Mutating a minibinder against a Bacteroidales four helix bundle protein

Target, a four helix bundle protein from Bacteroidales (possibly one domain of it): MSTITNFEDLDIWKEARELCKDVRDLIYKNDQFSKDFALRDQLNRSVGSVMDNIAEGFGRGGNKEFMNFLSYSMGSCFEAKSQIYRAFDFQYITPTEKDSMIKKIEILSFKIVAFMKYLRSSNIRGPKYKTHNPDK

Starting binder: MKEFRVKAFRNPNGSFTIFVETDDGLLMDTPVDKSGKSLEKVFKKLVEKGVSPENAEKILKEIFSSDDDMVEMIVR

Predicted structure:
């Protein structure tokens, strides 16, 4: 039996990693998309931030810190979703590709929210912090 | 004696995300839905983490029989 001691063991991190791979594949599937450096780089940065904020929040070791970084990941999910709509409007992706990617982002956001709810309710792994961070 | 604390949160699409912890820490942050493939995968993960097969079945049955947005259980 092994507890989660590395961010690589988190299912939400694994899913964010797969989202990053899927976004890369989506971009390089269309030559015009891959050459729109501004939108391409924004989208890669947004999904990378989802993945990286999960890792950073875990690494800081406190439930309150982790919740803060998960909220940053949520913000990056919304940015990525917005950028997928722009990719669709620029005709870089099909309606099916747009809907599939938006669904993946939304499902990941559901899991991030569930994790934040878990951290808020945890009595054992997250004692309330009486530091200068008043969040639970 | 190992006590497993389970919290499951219903997602907007009707699936759940299951968190399993012990005094030593968090064991799982795993999504699950009603499909046979998902249930089998999560059942196997519960058993791999040290939950008895009987308790793994009990957890999954309790979660999907509930109308609540959060299901909480303790098993041993």
């Amino acid at each position: 039996m092994s507890t989660i001691t590395n961010f690589e063991d988190l299912d939400i991190w694994k899913e964010a990693r797969e989202l990053c791979k899927d976004v890369r594949d989506l971009i390089y599937k269309n030559d015009q998309f891959s050459k729109d450096f501004a939108l391409r780089d924004q989208l890669n940065r947004s999904v990378g931030s989802v993945m990286d904020n999960i890792a950073e929040g875990f690494g800081r070791g406190g439930n309150k810190e982790f919740m803060n970084f998960l909220s940053y990941s949520m913000g990056s999910c919304f940015e990525a979703k917005s950028q997928i709509y722009r990719a669709f409007d620029f005709q870089y992706i099909t309606p099916t590709e747009k809907d599939s990617m938006i669904k993946k982002i939304e499902i990941l956001s559901f899991k991030i929210v569930a994790f934040m709810k878990y951290l808020r309710s945890s009595n054992i792994r997250g004692p309330k912090y009486k530091t200068h961070n008043p969040d639970k | 004696m190992k006590e497993f604390r389970v919290k499951a949160f219903r997602n907007p699409n009707g699936s759940f995300t299951i968190f399993v912890e012990t005094d030593d820490g968090l064991l799982m942050d795993t999504p699950v839905d009603k499909s046979g493939k998902s249930l089998e995968k999560v059942f196997k993960k519960l058993v791999e983490k040290g939950v008895s097969p009987e308790n793994a079945e009990k957890i999954l049955k309790e979660i999907f029989s509930s109308d609540d947005d959060m299901v909480e259980m303790i098993v041993r």

All structures here were modeled, so every effect on binding is a prediction and not a measurement.

1. The mutant R5M, E21N, L27Y was strongly disfavored by the calculation relative to the starting design, which remained the incumbent. On the binder's second strand, Asn21 kept Glu21's hydrogen bond to target Tyr118 but no longer lay against that residue. On the third, Tyr27 lost Leu27's contacts with target Met1 and Thr3. Position 5 had no lasting contact either way. The binder shifted, breaking the backbone hydrogen bond between its Leu26 and target Ile4.

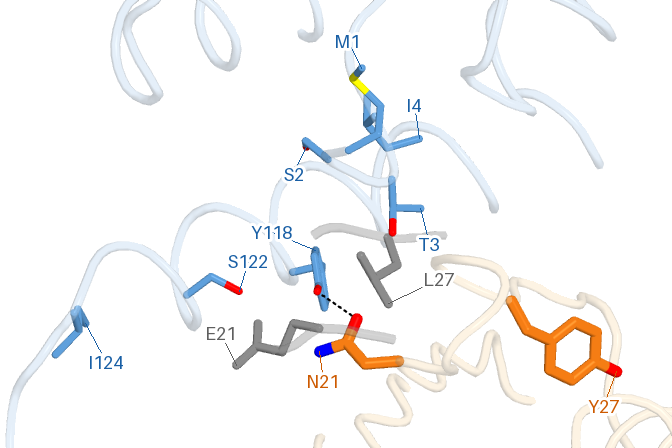
E21N and L27Y near target Met1, Thr3 and Tyr118, with old side chains in gray, new ones in orange and target residues in blue. These views use one predicted model apiece and draw its polar contacts as dashes; a bond that most other predictions lack is treated as absent in the text.

2. With P12G, F19N and D29E, the binder was predicted to bind far more weakly than the incumbent. It could not be placed reliably, so only the old contacts can guide interpretation. Loop residue Pro12 had touched target Phe110, second-strand Phe19 had covered target Ala114, Phe115 and Tyr118, and third-strand Asp29 had hydrogen-bonded to the backbone of target Asp11 and Ile12. A small polar asparagine plausibly suited that largely nonpolar patch poorly.

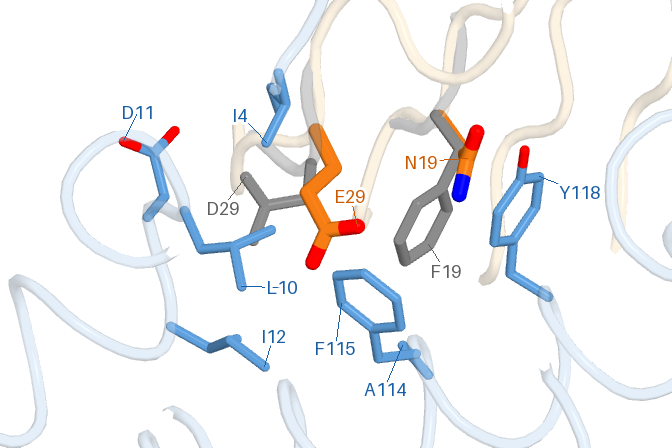
D29E and F19N, overlaid on the incumbent's pose, with target Asp11, Ile12, Phe115 and Tyr118.

3. The combination T22I, D24N, L27K was predicted to destabilize the complex greatly. Lys27 gained a hydrogen bond to target Thr3 but gave up leucine's contact with target Met1, and binder Asp29 lost its bond to the backbone of target Ile12. Strand position 22 and loop position 24 only grazed the target before and after. A new hydrogen bond need not repay those losses.

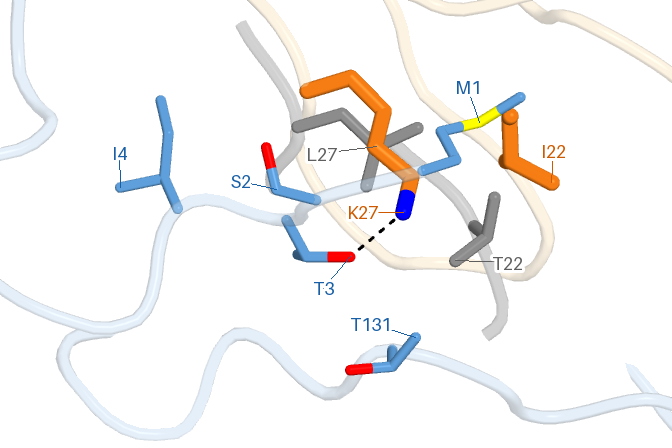
L27K and T22I with target Met1, Thr3 and Thr131.

4. Next came P12I, E21F and T30E, which the calculation heavily disfavored. No dependable binding arrangement emerged. Phenylalanine could not reproduce Glu21's hydrogen bond to target Tyr118, and Glu30 put an acid where third-strand Thr30 had bonded to target Asp11, inviting repulsion. Replacing Pro12 may also have loosened the loop beside target Phe110.

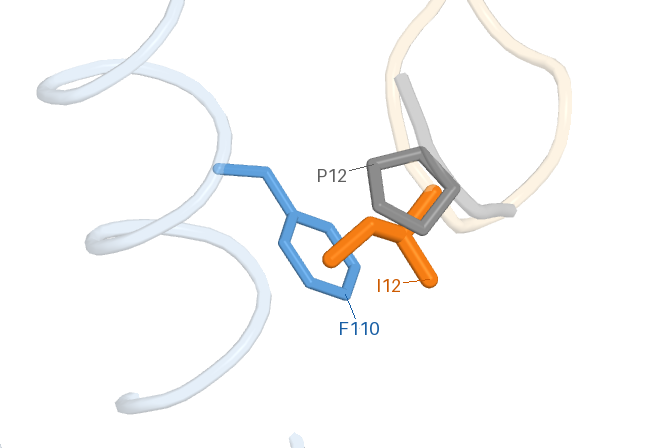
P12I, superimposed on the incumbent's pose, beside target Phe110.

5. Much weaker binding was predicted for K7H, F19L, E21K. The model left the binder's placement uncertain. All three original side chains had met target Tyr118, and first-strand Lys7 had also hydrogen-bonded to target Ser121. Shortening residue 7, removing the ring at 19 and reversing the charge at 21 may together have dismantled the pocket around that tyrosine.

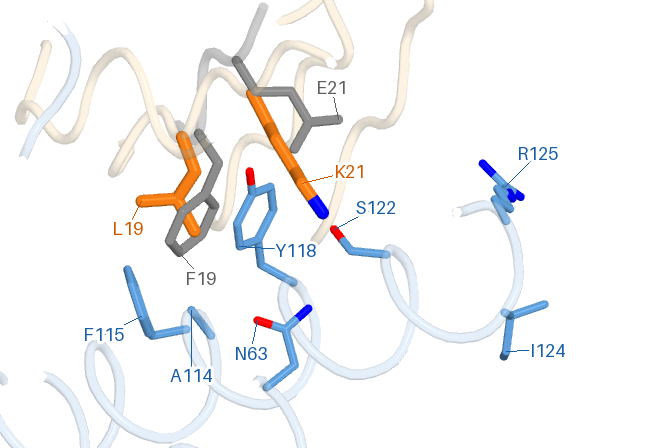
E21K and F19L with target Ala114, Phe115, Tyr118 and Arg125.

6. The mutations T17I, E21M and T30E were disfavored by a wide margin in the calculation. Again there was no trustworthy model of the complex. Second-strand Thr17 had rested on target Ala114, a reasonable neighbor for isoleucine. The likelier problems echoed mutant 4: a nonpolar replacement for Glu21, and a negative charge introduced near target Asp11.

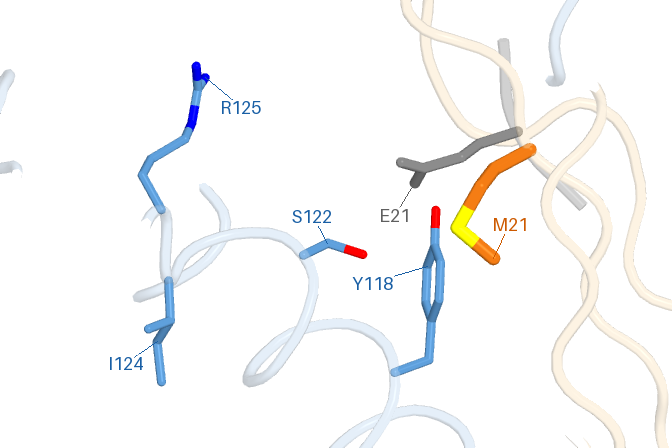
E21M with target Tyr118, Ser122 and Ile124.

7. The mutant E21R, T22S, D24I was predicted to bind more weakly than the incumbent. Arg21 merely brushed target Tyr118, without glutamate's hydrogen bond, and Ser22 lost the faint contacts of Thr22. Ile24 went from aspartate's marginal touch to real contact with target Met1 and Thr3. That gain apparently did not offset the losses, perhaps chiefly the carboxylate that had engaged the tyrosine hydroxyl.

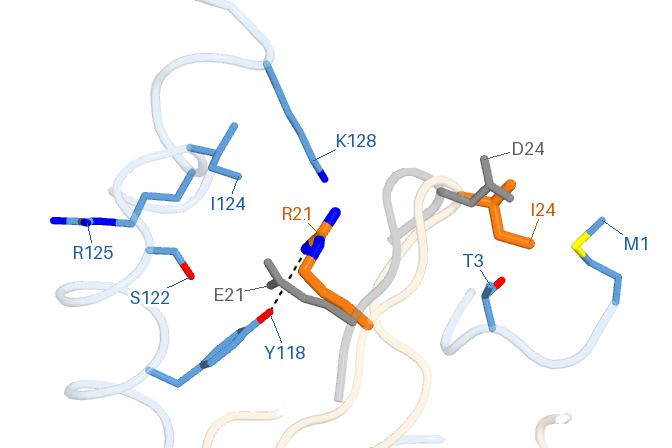
E21R and D24I with target Met1, Thr3 and Tyr118.

8. Introducing P12L, D24M and D29E was predicted to destabilize the complex severely. Yet Leu12 still met target Phe110, Met24 still skimmed target Thr3, and Glu29 reproduced aspartate's contacts, including the backbone bonds to target Asp11 and Ile12. Binder Leu26 did lose touch with target Phe115, but the contacts explain little of so large an effect.

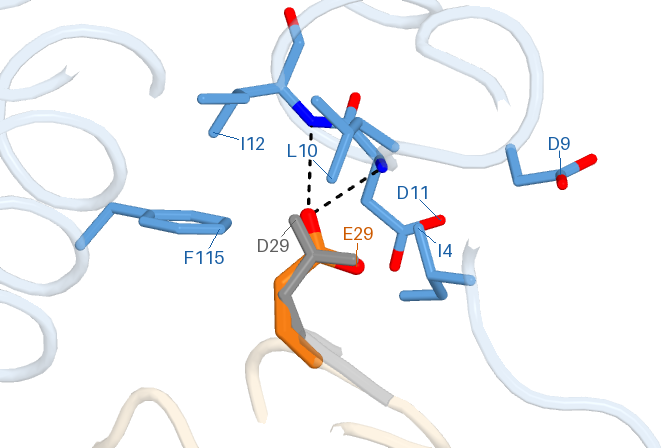
D29E with target Leu10, Asp11, Ile12 and Phe115.

9. The calculation strongly disfavored L26E, L27I, K45L. Third-strand Leu26 had nestled against target Ile4, Phe115 and Tyr118, a poor place to bury a charge. Glu26 lost these contacts and the backbone bond to Ile4. The binder moved, bringing Ile27 against target Ile4 and Tyr118 and breaking binder Asp29's bonds to the target backbone. In the binder's helix, Leu45 forfeited lysine's salt bridge to target Asp11.

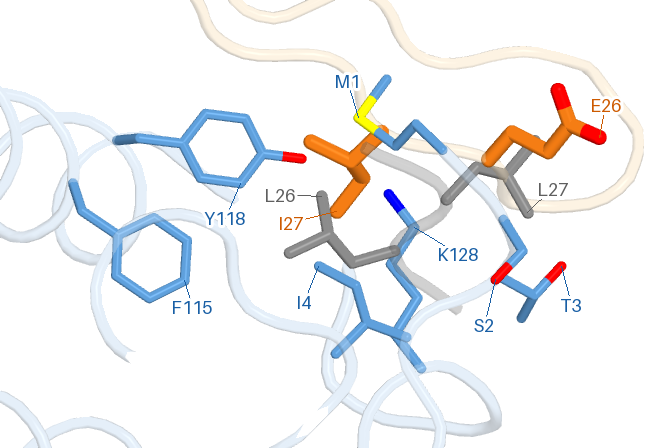
L27I and L26E with target Thr3, Ile4, Phe115 and Tyr118.

10. For F4W, F19M and K45V, the prediction was far weaker binding. On the first strand, Trp4 lost Phe4's contact with target Met1, while Val45 removed the salt bridge to target Asp11. Met19 reached the same target residues as phenylalanine, though a flexible chain may fill that space less well than a ring. Binder Lys7 also lost its bond to the backbone of target Ser121, and binder Arg5 came near the like-charged target Arg125.

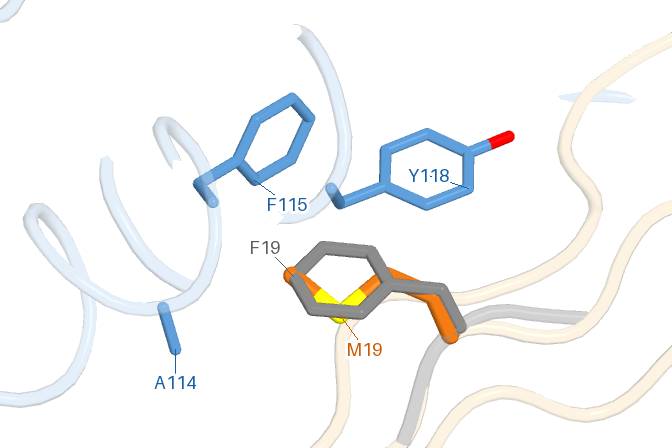
F19M with target Ala114, Phe115 and Tyr118.

11. A large destabilization of the complex was predicted for F19Y, D23H, L26H. Tyr19 kept phenylalanine's contacts and added a hydrogen bond to the backbone of target Phe115, and in a loop, His23's backbone bonded to target Thr131. However, His26 lost leucine's nonpolar contacts and the backbone bond to target Ile4, and the binder shifted. The resemblance to mutant 9 suggested that this site accepts polar side chains poorly.

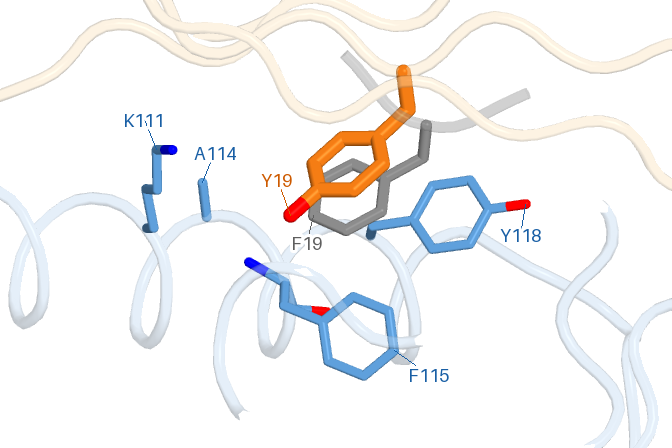
F19Y with target Lys111, Ala114, Phe115 and Tyr118.

12. The set D24E, D29V, T30R was sharply disfavored by the calculation. The binder found no well-defined position on the target. Valine lacked the carboxylate with which Asp29 had accepted hydrogen bonds from the backbone of target Asp11 and Ile12. Arg30 might have paired with target Asp11 but was much bulkier than threonine, while Asp24 had made only a glancing contact.

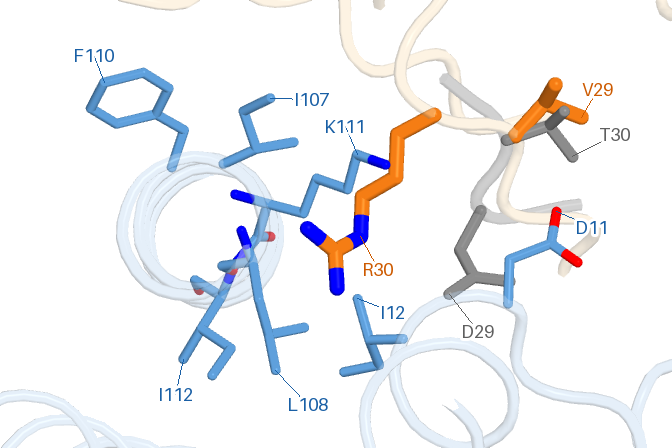
D29V and T30R, laid onto the incumbent's pose, with target Asp11, Ile12 and Lys111.

13. With K7F, F9Y and T17M, the binder was predicted to bind more tightly, and this mutant became the incumbent. Phe7 traded lysine's hydrogen bonds to target Ser121 for close contact with it, while staying against target Tyr118. Further along the first strand, Tyr9 kept phenylalanine's contacts, reached target Ala114, and hydrogen-bonded to target Ser121 and the backbone of Lys117. The longer Met17 extended from target Ala114 to Lys111. Binder Glu21 gained a bond to target Ser122, although binder Thr30 lost its bond to target Asp11. Fuller coverage of the target helix probably helped, but no single mutation could be credited.

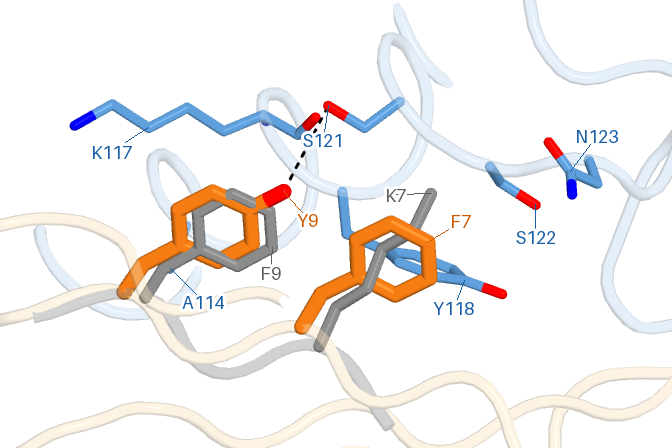
F9Y and K7F with target Lys117, Tyr118 and Ser121.

14. Adding N11L, D24E and I74T to the new incumbent was predicted to stabilize the complex, so all three were carried forward. First-strand Asn11 had touched target Phe110, and Leu11 reached both Phe110 and Lys111. Leucine suits an aromatic ring and the hydrocarbon stem of a lysine. Glu24 stayed peripheral, and fourth-strand position 74 had no lasting contact before or after, making N11L the likeliest contributor, although it was not tested alone.

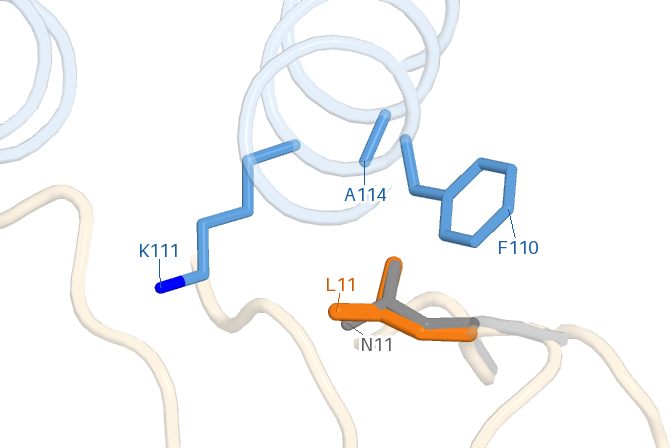
N11L with target Phe110, Lys111 and Ala114.

15. The mutant R5Q, L27F, E72G was predicted to bind much more weakly than that incumbent. Gln5 lost the contact Arg5 now made with target Asn123, and fourth-strand Gly72 lost glutamate's slight touch on target Ser121. Phe27 kept target Thr3 but not Met1, and binder Asp29 lost its bond to the backbone of target Ile12, both as in mutant 3. Glycine may also have weakened its strand.

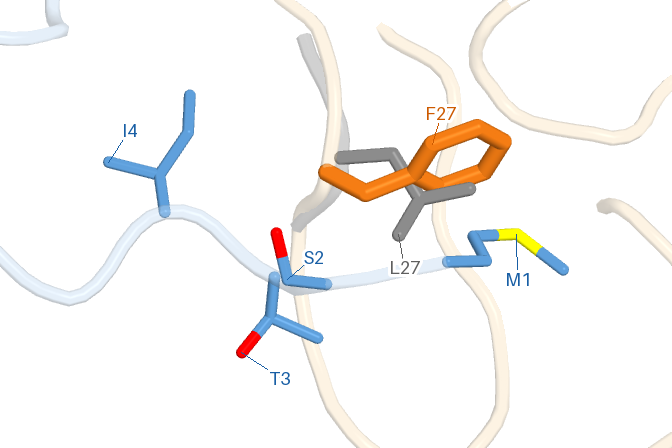
L27F with target Met1, Ser2, Thr3 and Ile4.

16. Combining F19T, D29V and E72T was predicted to destabilize the complex greatly. Thr19 retained only target Tyr118, losing Ala114 and Phe115. Val29 retained only target Phe115, losing Leu10 and the backbone bonds to Asp11 and Ile12, while Thr72 made no lasting contact. Short branched side chains seemed to supply neither phenylalanine's reach nor aspartate's hydrogen bonding.

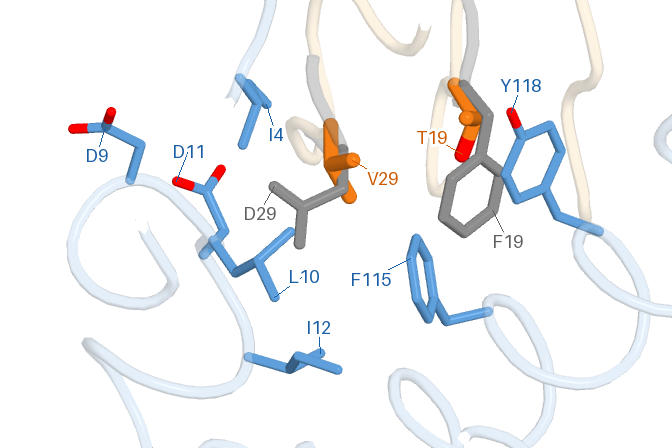
D29V and F19T with target Asp11, Ile12, Phe115 and Tyr118.

17. The mutations F7W, L26A and D29Y were strongly disfavored by the calculation. Trp7 added target Ser122 to phenylalanine's contacts. Ala26 kept the backbone bond to target Ile4 but lost leucine's side-chain contacts. Tyr29 reached into that region, touching target Ile4 and hydrogen-bonding to Tyr118, yet abandoned the backbone of target Asp11 and Ile12. The larger rings apparently could not replace what Leu26 and Asp29 had provided.

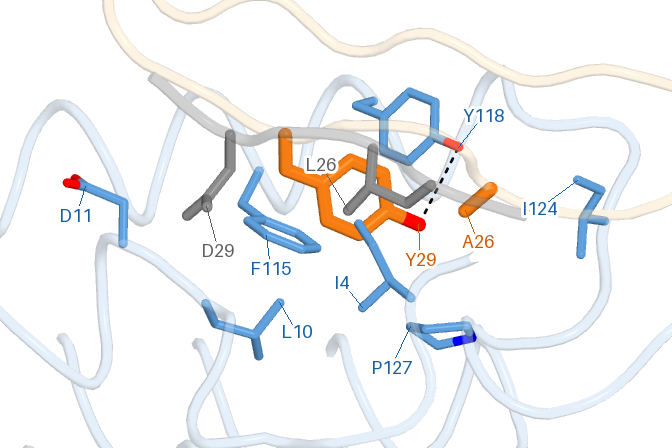
D29Y and L26A with target Ile4, Leu10, Phe115 and Tyr118.

The best design was mutant 14, carrying K7F, F9Y, N11L, T17M, D24E and I74T. It had a confidently modeled interface and was predicted to bind more tightly than the starting design.

Final binder: MKEFRVFAYRLPNGSFMIFVETDEGLLMDTPVDKSGKSLEKVFKKLVEKGVSPENAEKILKEIFSSDDDMVEMTVR

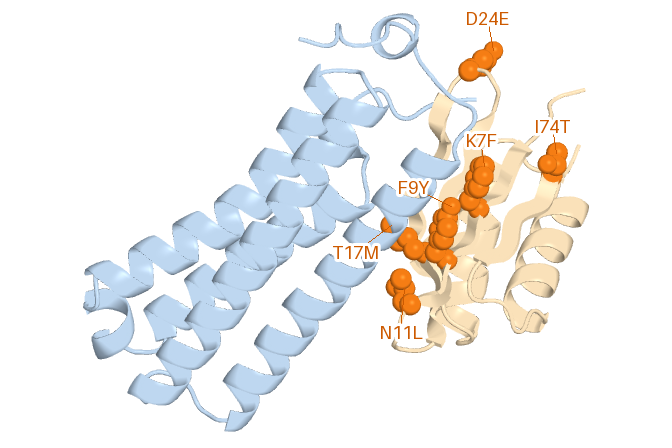
The final complex, with the target in pale blue, the binder in pale orange and side chains that differ from the start as orange spheres.

The predictions favored broad, largely nonpolar coverage of the target helix from Phe110 to Ser121. On the binder, that meant aromatic rings at 7, 9 and 19, leucine at 11 and methionine at 17, with Pro12 beside target Phe110. Tyr9's hydrogen bonds did not persist in the final model, so its packing was the more consistent feature. Binder Leu26 linked this helix to the target's N-terminal segment through nonpolar contacts and a backbone bond to Ile4, while Leu27 covered target Met1 and Thr3.

The predictions also favored keeping two acidic binder side chains: Glu21, bonded to target Tyr118 and Ser122, and Asp29, bonded to the backbone of target Asp11 and Ile12. They argued against polar or very small residues at 26, nonpolar or positive residues at 21, and an acid at 30. Every mutant that altered Pro12, Phe19, Leu27 or Asp29 was disfavored too, even with conservative replacements. Because mutations always came in groups, these preferences remain inferences, but the calculation favored extending contact along the target helix while leaving those anchors intact.